# Nanobody recognition of ADP-ribosylation factor 3

The target is ADP-ribosylation factor 3: MGNSISKVLGKLFGSKEMKILMLGLDKAGKTTILYKLKLNKIKTSTPTVGFNVETVTYKNVKFNMWDVGGQQRLRPLWRHYFPATTALIFVIDSSARNRMEEAKEELYSIIGEKEMENVVLLVWANKQDLKDAMKPQEVSDFLELEKNLKNQPWCVIGSNALSGQGLVEGLSWISNNTNVPKK

The starting nanobody, numbered sequentially along its chain, is: QVQLQESGGGLVQAGGSLRLSCAASGRTSSLRAMGWFRQAPGKEREFVAAVSLRFDVTYNADSVKGRFTISRDNAKNTVSLQMNSLKPEDTAVYYCAASRWLNRRIDDYDYWGQGTQVTVSS

Predicted starting complex, target first:
């Protein structure tokens, strides 16, 4: 595929109807990933008090993105976006070791919803360029994914949203592991 | 619609152990977590431990890590808190709580037990 991320997106999304949530704590790098994928131009926002959903629709694929953590009273509104989700992308700042417990709590709250029981899980262990970043296996071990997600596909891929490292691999993994009808 | 029944509190010497138990009944199908909070006299209720009802995932407050172990019993609607190496500062009313979200935030817990007293003597 070389360095053409738009060609990968075309291949992935031209044959499948996908509903993807891209979530993570604030400052995990979600917006930087959208910019690197060149999707920021077609991004729209739905602002609410303390809960903004960024939506990107590209051909047959819809991304919805917001920060998890923080405002508890707004969590029930998240359930609006769970039906028919095909994949969850959970973005982690791998260098923020002090926030890993918070990230783990949010991940399991979300993936534990009934409507999320059949999604595939991609974890981007982001900011791998930073000196203190947890390696992907360290992130996987901390999240206890192997023992807890036996009945749904998951993968942890190291990423650097500034360089684009890991982004193509992650999107390809989602494409190869989702079983949705082609349009 | 969910009722929580605690048991196992009492008086114990410092360094001793107690096992608390909590059974949930009623409309429990929407629950995703159960946990324990505690409140000492004159203090705010604080998080102690929580366990997922779907995953093998637990959380503990820093003050009790290594000493307290939360677990689910095979009955599926019962959780236990094994409390070892108890200290006088662990003296409190312990409340079982249940939530549709697995976290440590008191505001996310919708259902509460009546509380059971744990007293740790010097």
């Amino acid at each position: 595929m070389g360095n053409s991320i738009s060609k990968v997106l075309g291949k992935l999304f031209g044959s499948k109807e996908m509903k993807i949530l891209m979530l993570g704590l604030d400052k995990a790098g979600k917006t930087t990933i959208l910019y690197k994928l060149k999707l920021n131009k077609i991004k729209t926002s739905t602002p609410t008090v303390g809960f903004n959903v960024e939506t990107v629709t590209y051909k047959n694929v819809k991304f919805n993105m917001w920060d998890v953590g923080g405002q508890q009273r707004l969590r029930p509104l998240w359930r609006h976006y769970f039906p028919a989700t095909t994949a969850l992308i959970f973005v982690i700042d791998s260098s923020a070791r002090n926030r890993m417990e918070e990230a783990k709590e949010e991940l399991y709250s979300i993936i534990g919803e009934k409507e999320m029981e059949n999604v595939v899980l991609l974890v981007w262990a982001n900011k791998q360029d930073l000196k203190d970043a947890m390696k992907p296996q360290e992130v996987s071990d901390f999240l206890e994914l192997e023992k807890n997600l036996k009945n749904q596909p998951w993968c942890v891929i190291g990423s650097n949203a500034l360089s684009g490292q890991g982004l193509v691999e992650g999107l390809s993994w989602i494409s190869n592991n989702t079983n949705v009808p082609k349009k | 619609q969910v009722q929580l029944q605690e048991s196992g509190g009492g008086l114990v010497q410092a360094g001793g152990s107690l096992r608390l138990s909590c059974a949930a009944s009623g409309r429990t199908s929407s629950l995703r977590a159960m946990g324990w909070f505690r409140q000492a006299p004159g203090k705010e209720r604080e998080f102690v431990a929580a366990v997922s009802l779907r995953f093998d995932v637990t959380y503990n407050a820093d003050s009790v890590k290594g000493r307290f172990t939360i677990s689910r019993d095979n009955a599926k609607n019962t959780v236990s808190l094994q409390m070892n190496s108890l200290k006088p500062e662990d003296t409190a009313v312990y409340y079982c709580a249940a939530s549709r979200w697995l976290n440590r935030r008191i505001d996310d817990y919708d259902y509460w037990g009546q509380g059971t007293q744990v007293t740790v003597s010097s």

All structures and binding effects described here are computed predictions rather than measurements.

1. The first candidate makes the change R32→Y in CDR1, where arginine hydrogen-bonds to the backbone of target G112. By the model, it is less likely to bind than the starting design, which remains the baseline. No reliable pose emerges, so losing that bond is only a possible cause.

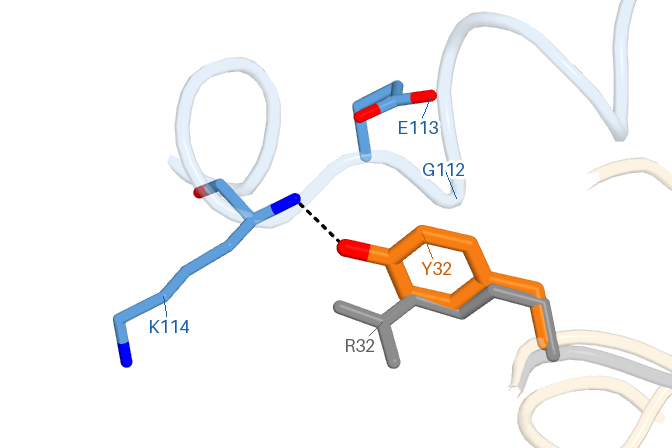
R32→Y near target G112, E113 and K114, with the old side chain gray, the new one orange and target residues blue. These views use one predicted model apiece and draw its polar contacts as dashes; the text counts only contacts that most of the models share.

2. R104→Y replaces a CDR3 arginine that forms a salt bridge with target E105. The change is predicted to be very damaging. The complex cannot be modelled with confidence, but a neutral tyrosine would forfeit the charge pairing.

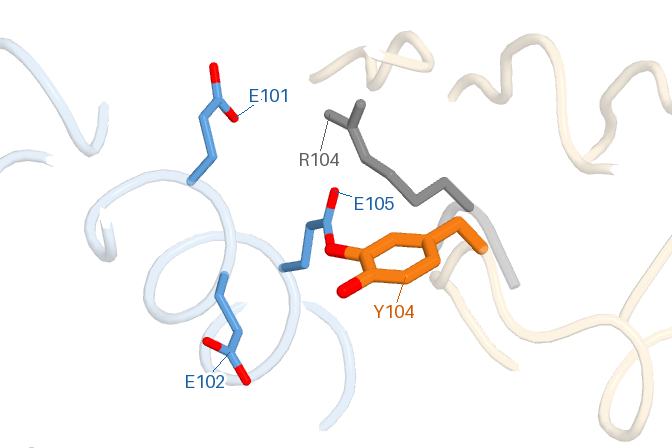
R104→Y beside target E101, E102 and E105.

3. F55→V/L102→W alters a CDR2 ring lying against target Y108, I111, G112, N148 and L149, and a CDR3 leucine that grazes target E105, Y108 and S109. Binding is far less likely, by the model, and the pose is uncertain. Valine may underfill a largely nonpolar patch, or tryptophan may crowd the target helix; the effects cannot be separated.

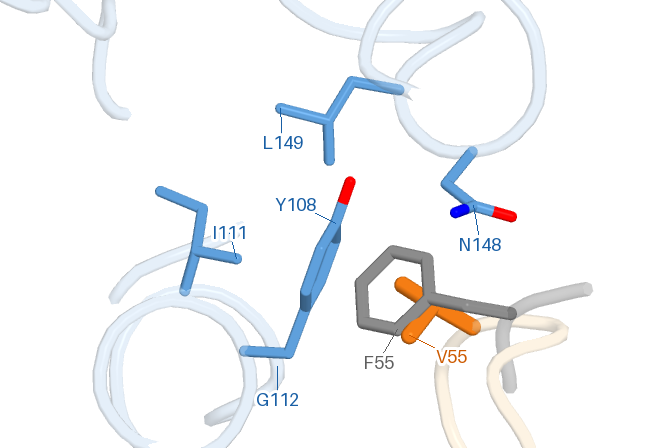
F55→V among target Y108, I111, G112, N148 and L149.

4. L102→A/I106→G shortens the same leucine and a CDR3 isoleucine with no lasting target contact. Predicted affinity increases, and this candidate becomes the baseline. The nanobody shifts: A102 nestles against target S109, G112 and E113, its backbone hydrogen-bonding to S109 and E113, while G106 brushes target Q72. Binder N103 gains a hydrogen bond to target R79, and R32 loses its bond to target G112. Smaller side chains probably let the loop's backbone approach the helix.

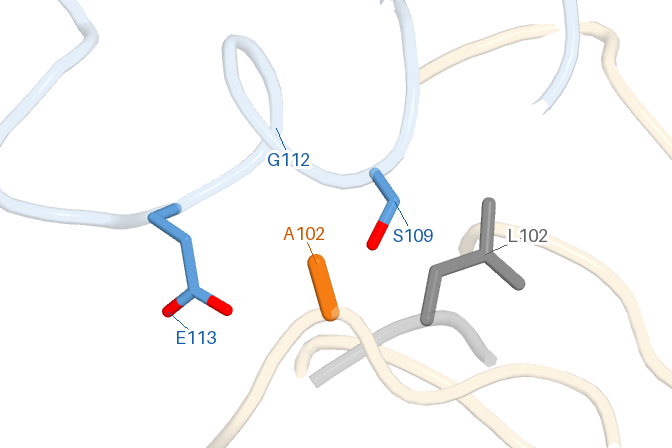
L102→A by target S109, G112 and E113, with the old binder laid onto the new pose.

5. W101→R exchanges a CDR3 tryptophan resting on target R79 and E113. The change is predicted to be tolerated, with no clear gain, and the baseline stands. Arginine keeps that packing and forms salt bridges with target E113 and E115, but sits near the positive R79. Binder N103 and A102 lose their hydrogen bonds to target R79 and S109, respectively, so gains and losses may cancel.

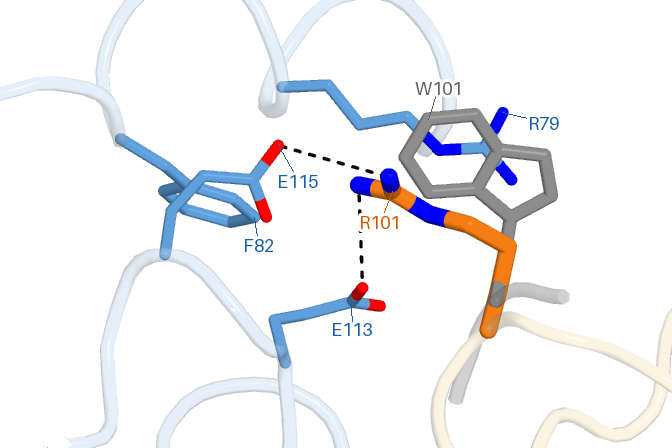
W101→R with target R79, F82, E113 and E115.

6. N103→L replaces the CDR3 asparagine that hydrogen-bonds to target R79. This candidate is expected to be a weaker binder. Leucine only skims target S109, and its side chain cannot make the old bond. That loss may contribute, along with the broken salt bridge between binder R32 and target E117.

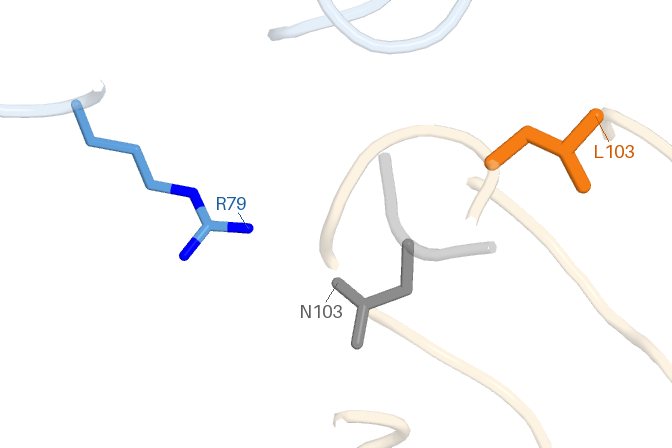
N103→L near target R79.

7. R32→Y is applied to the present baseline, where arginine lies against the like-charged target K114 and pairs with target E117. The model makes binding far less likely and offers no dependable pose. Losing the salt bridge may be costly in this setting.

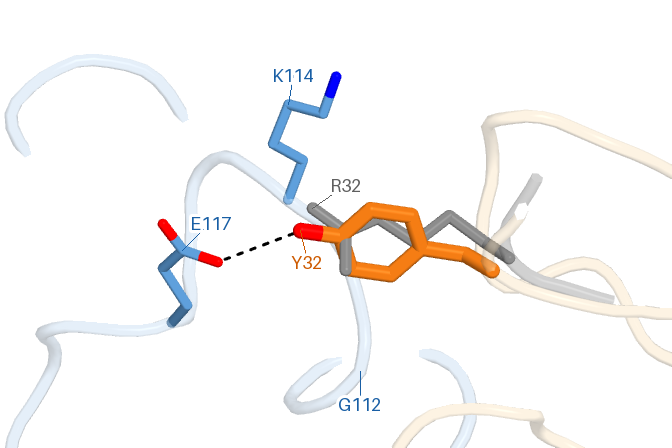
R32→Y with target G112, K114 and E117.

8. Y59→W/A102→N enlarges a CDR2 tyrosine touching target E105 and the alanine fitted against target S109, G112 and E113. Predicted affinity decreases sharply. W59 still meets E105, and N102 adds hydrogen bonds to the backbone of target Y108 and S109, but binder D56 loses its hold on target K147 and N148. Either larger residue might lever that part of CDR2 away.

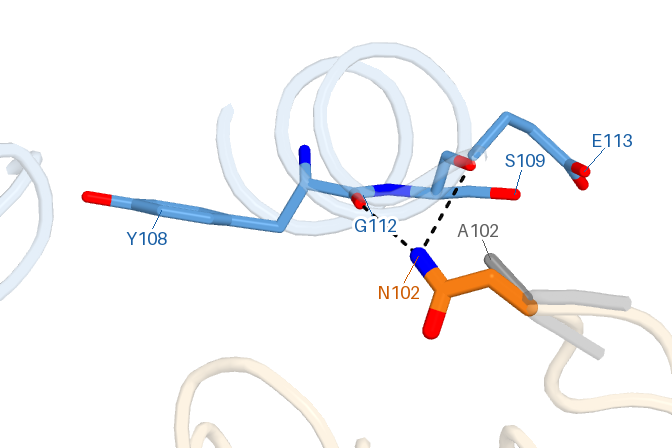
A102→N beside target Y108, S109, G112 and E113.

9. A102→L restores leucine where the alanine's backbone bonds to target S109 and E113. The candidate is predicted to bind much more weakly. The pose moves, leucine makes only glancing contact with S109, and binder R32 leaves target K114 and E117. Because binder G106 is retained, this isolates the value of alanine in the baseline, probably its small size.

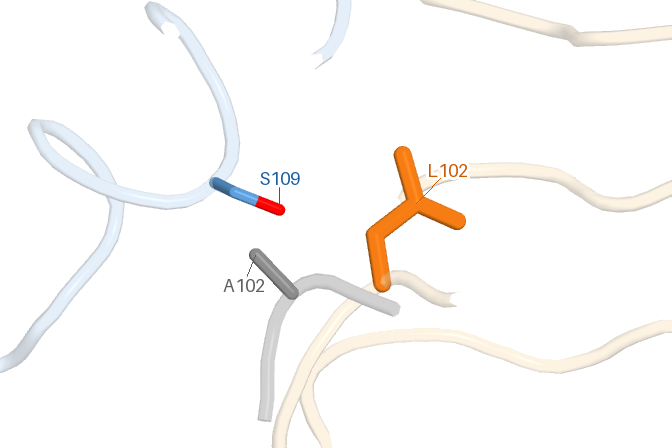
A102→L near target S109, with the old binder laid onto the new pose.

10. R54→Q/W101→Q alters both CDR2 and CDR3. R54 hydrogen-bonds to target Q152 and the I111 backbone and touches E117, while W101 rests on target R79 and E113. Together the changes are predicted to be damaging. Q54 bonds to the backbone of target G112 instead, and Q101 retains only R79. The glutamines may cover too little surface, though neither can be blamed alone.

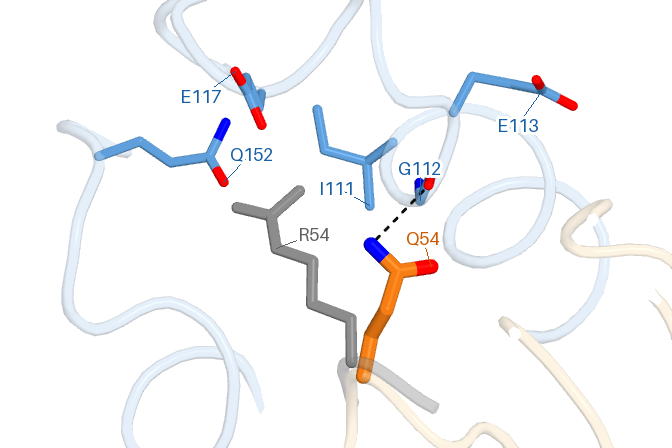
R54→Q with target I111, G112, E113, E117 and Q152.

11. A102→I puts a branched side chain where alanine meets target S109, G112 and E113. By the model, this candidate is much less likely to bind. It has no trustworthy pose, but crowding would fit the leucine result and the paired changes involving tryptophan and asparagine here.

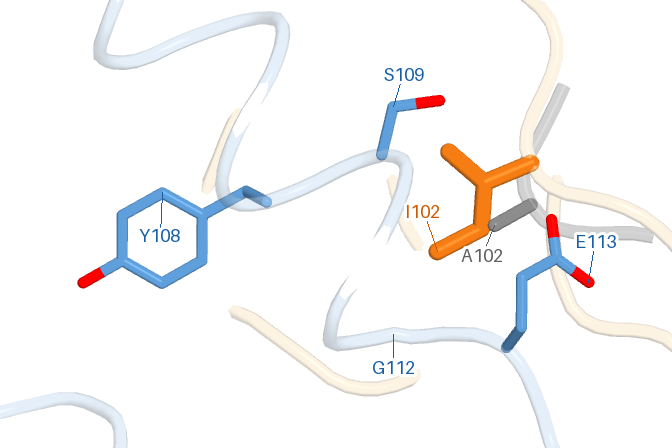
A102→I beside target Y108, S109, G112 and E113.

12. W101→R/N103→L combines earlier changes, replacing the tryptophan on target R79 and E113 and the asparagine bonded to R79. The pair is predicted to be advantageous and becomes the baseline. R101 forms salt bridges with target E113 and E115, and the L103 backbone hydrogen-bonds to target S109 as A102 gives up that bond. Binder R32 and Y59 gain bonds to the backbone of target G112 and E105, respectively. Neither change helps alone. Since R101 already disrupts the bond from N103 to R79, replacing the asparagine may now cost little and let the loop settle.

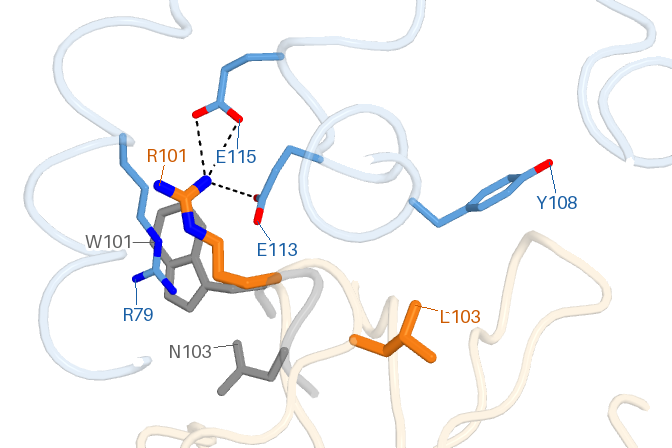
W101→R/N103→L with target R79, Y108, E113 and E115.

13. R32→Y now replaces an arginine that bonds to the backbone of target G112, touches K114 and pairs with E117. The candidate is predicted to bind more tightly and is carried forward. Tyrosine lies against target K114 and E117 and hydrogen-bonds to the latter, while binder R54 picks up a bond to the G112 backbone. The contrast with candidates 1 and 7 suggests that the remodelled CDR3 positions the nanobody to accept the ring, although contacts alone do not establish this.

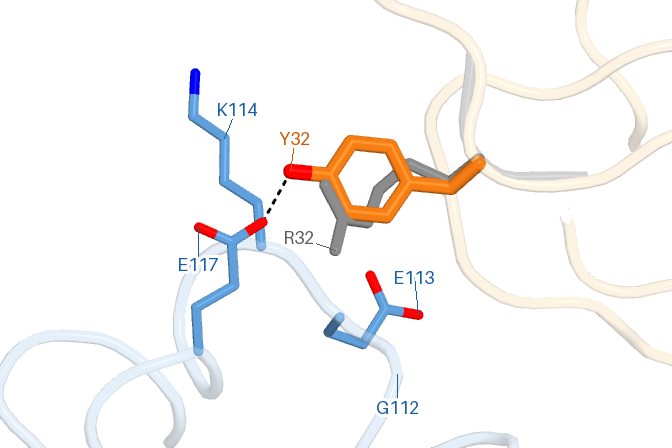
R32→Y among target G112, E113, K114 and E117.

14. D56→W/R104→S replaces a CDR2 aspartate that pairs with target K147 and bonds through its backbone to N148, plus a CDR3 arginine near target R79. A much weaker binder is expected. W56 keeps the packing and backbone bond but lacks the salt bridge, S104 scarcely reaches target Q72, and binder Y59 and L103 lose their bonds to target S109. The missing charge pair is a plausible cause, but serine may share responsibility.

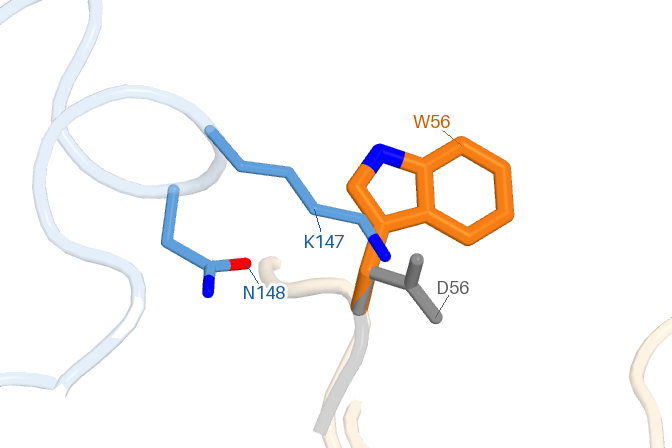
D56→W beside target K147 and N148.

15. R105→N shortens a CDR3 arginine that lies on target Q72 and forms a salt bridge with target E105. Predicted affinity decreases steeply, leaving the baseline unchanged. Asparagine only brushes Q72. Binder R104 now pairs with target E105 and E106, yet Y59 loses its hydrogen bonds to target E105 and S109, and A102 its bond to target E113. The substitute salt bridges apparently cannot preserve the surrounding fit.

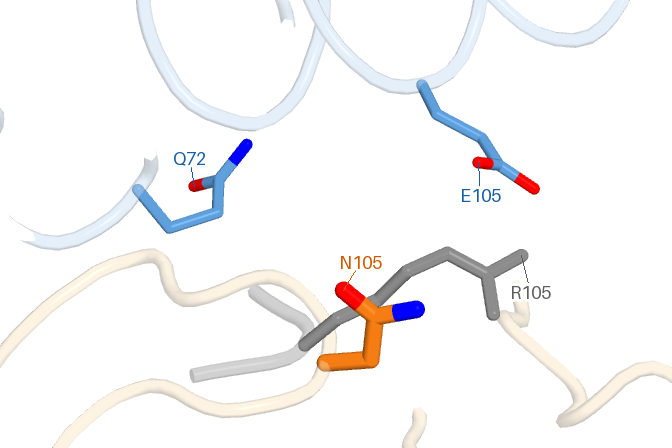
R105→N with target Q72 and E105.

The best design is candidate 13, which carries R32→Y/W101→R/L102→A/N103→L/I106→G. Its interface is modelled with confidence, and it is expected to be a far stronger binder than the starting nanobody.

Its sequence is: QVQLQESGGGLVQAGGSLRLSCAASGRTSSLYAMGWFRQAPGKEREFVAAVSLRFDVTYNADSVKGRFTISRDNAKNTVSLQMNSLKPEDTAVYYCAASRRALRRGDDYDYWGQGTQVTVSS

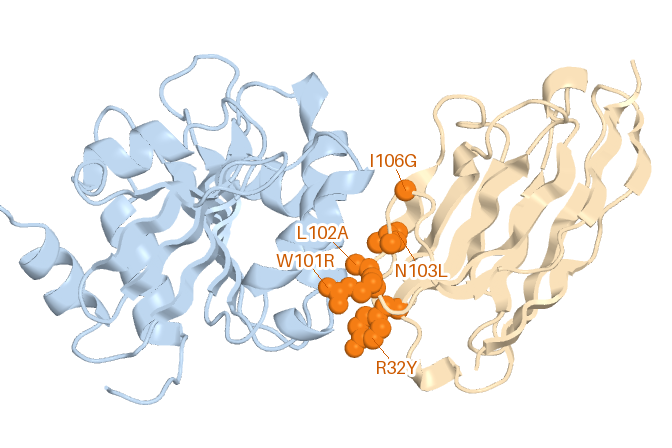
The final complex, with the target pale blue, the binder pale orange and side chains that differ from the start as orange spheres.

For this target, the predictions favor a CDR3 whose backbone lies close to target S109, G112 and E113. That calls for a small side chain, alanine, at binder position 102; glycine at 106 accompanies it but is never tested alone. Arginines at binder 101 and 105 reach the target's glutamates, with R101 favored in partnership with L103. Only with that pair present is tyrosine preferred at binder 32, against target K114 and E117.

In CDR2, the predictions favor keeping R54 for bonds to the target backbone, aromatic F55 on target Y108 and I111, acidic D56 opposite target K147, and Y59 beside target E105 and S109, although the evidence for each comes from paired changes. They disfavor bulk at binder 102, leucine at 103 without R101, and shortening R105 to asparagine, and they give no support to replacing binder R104.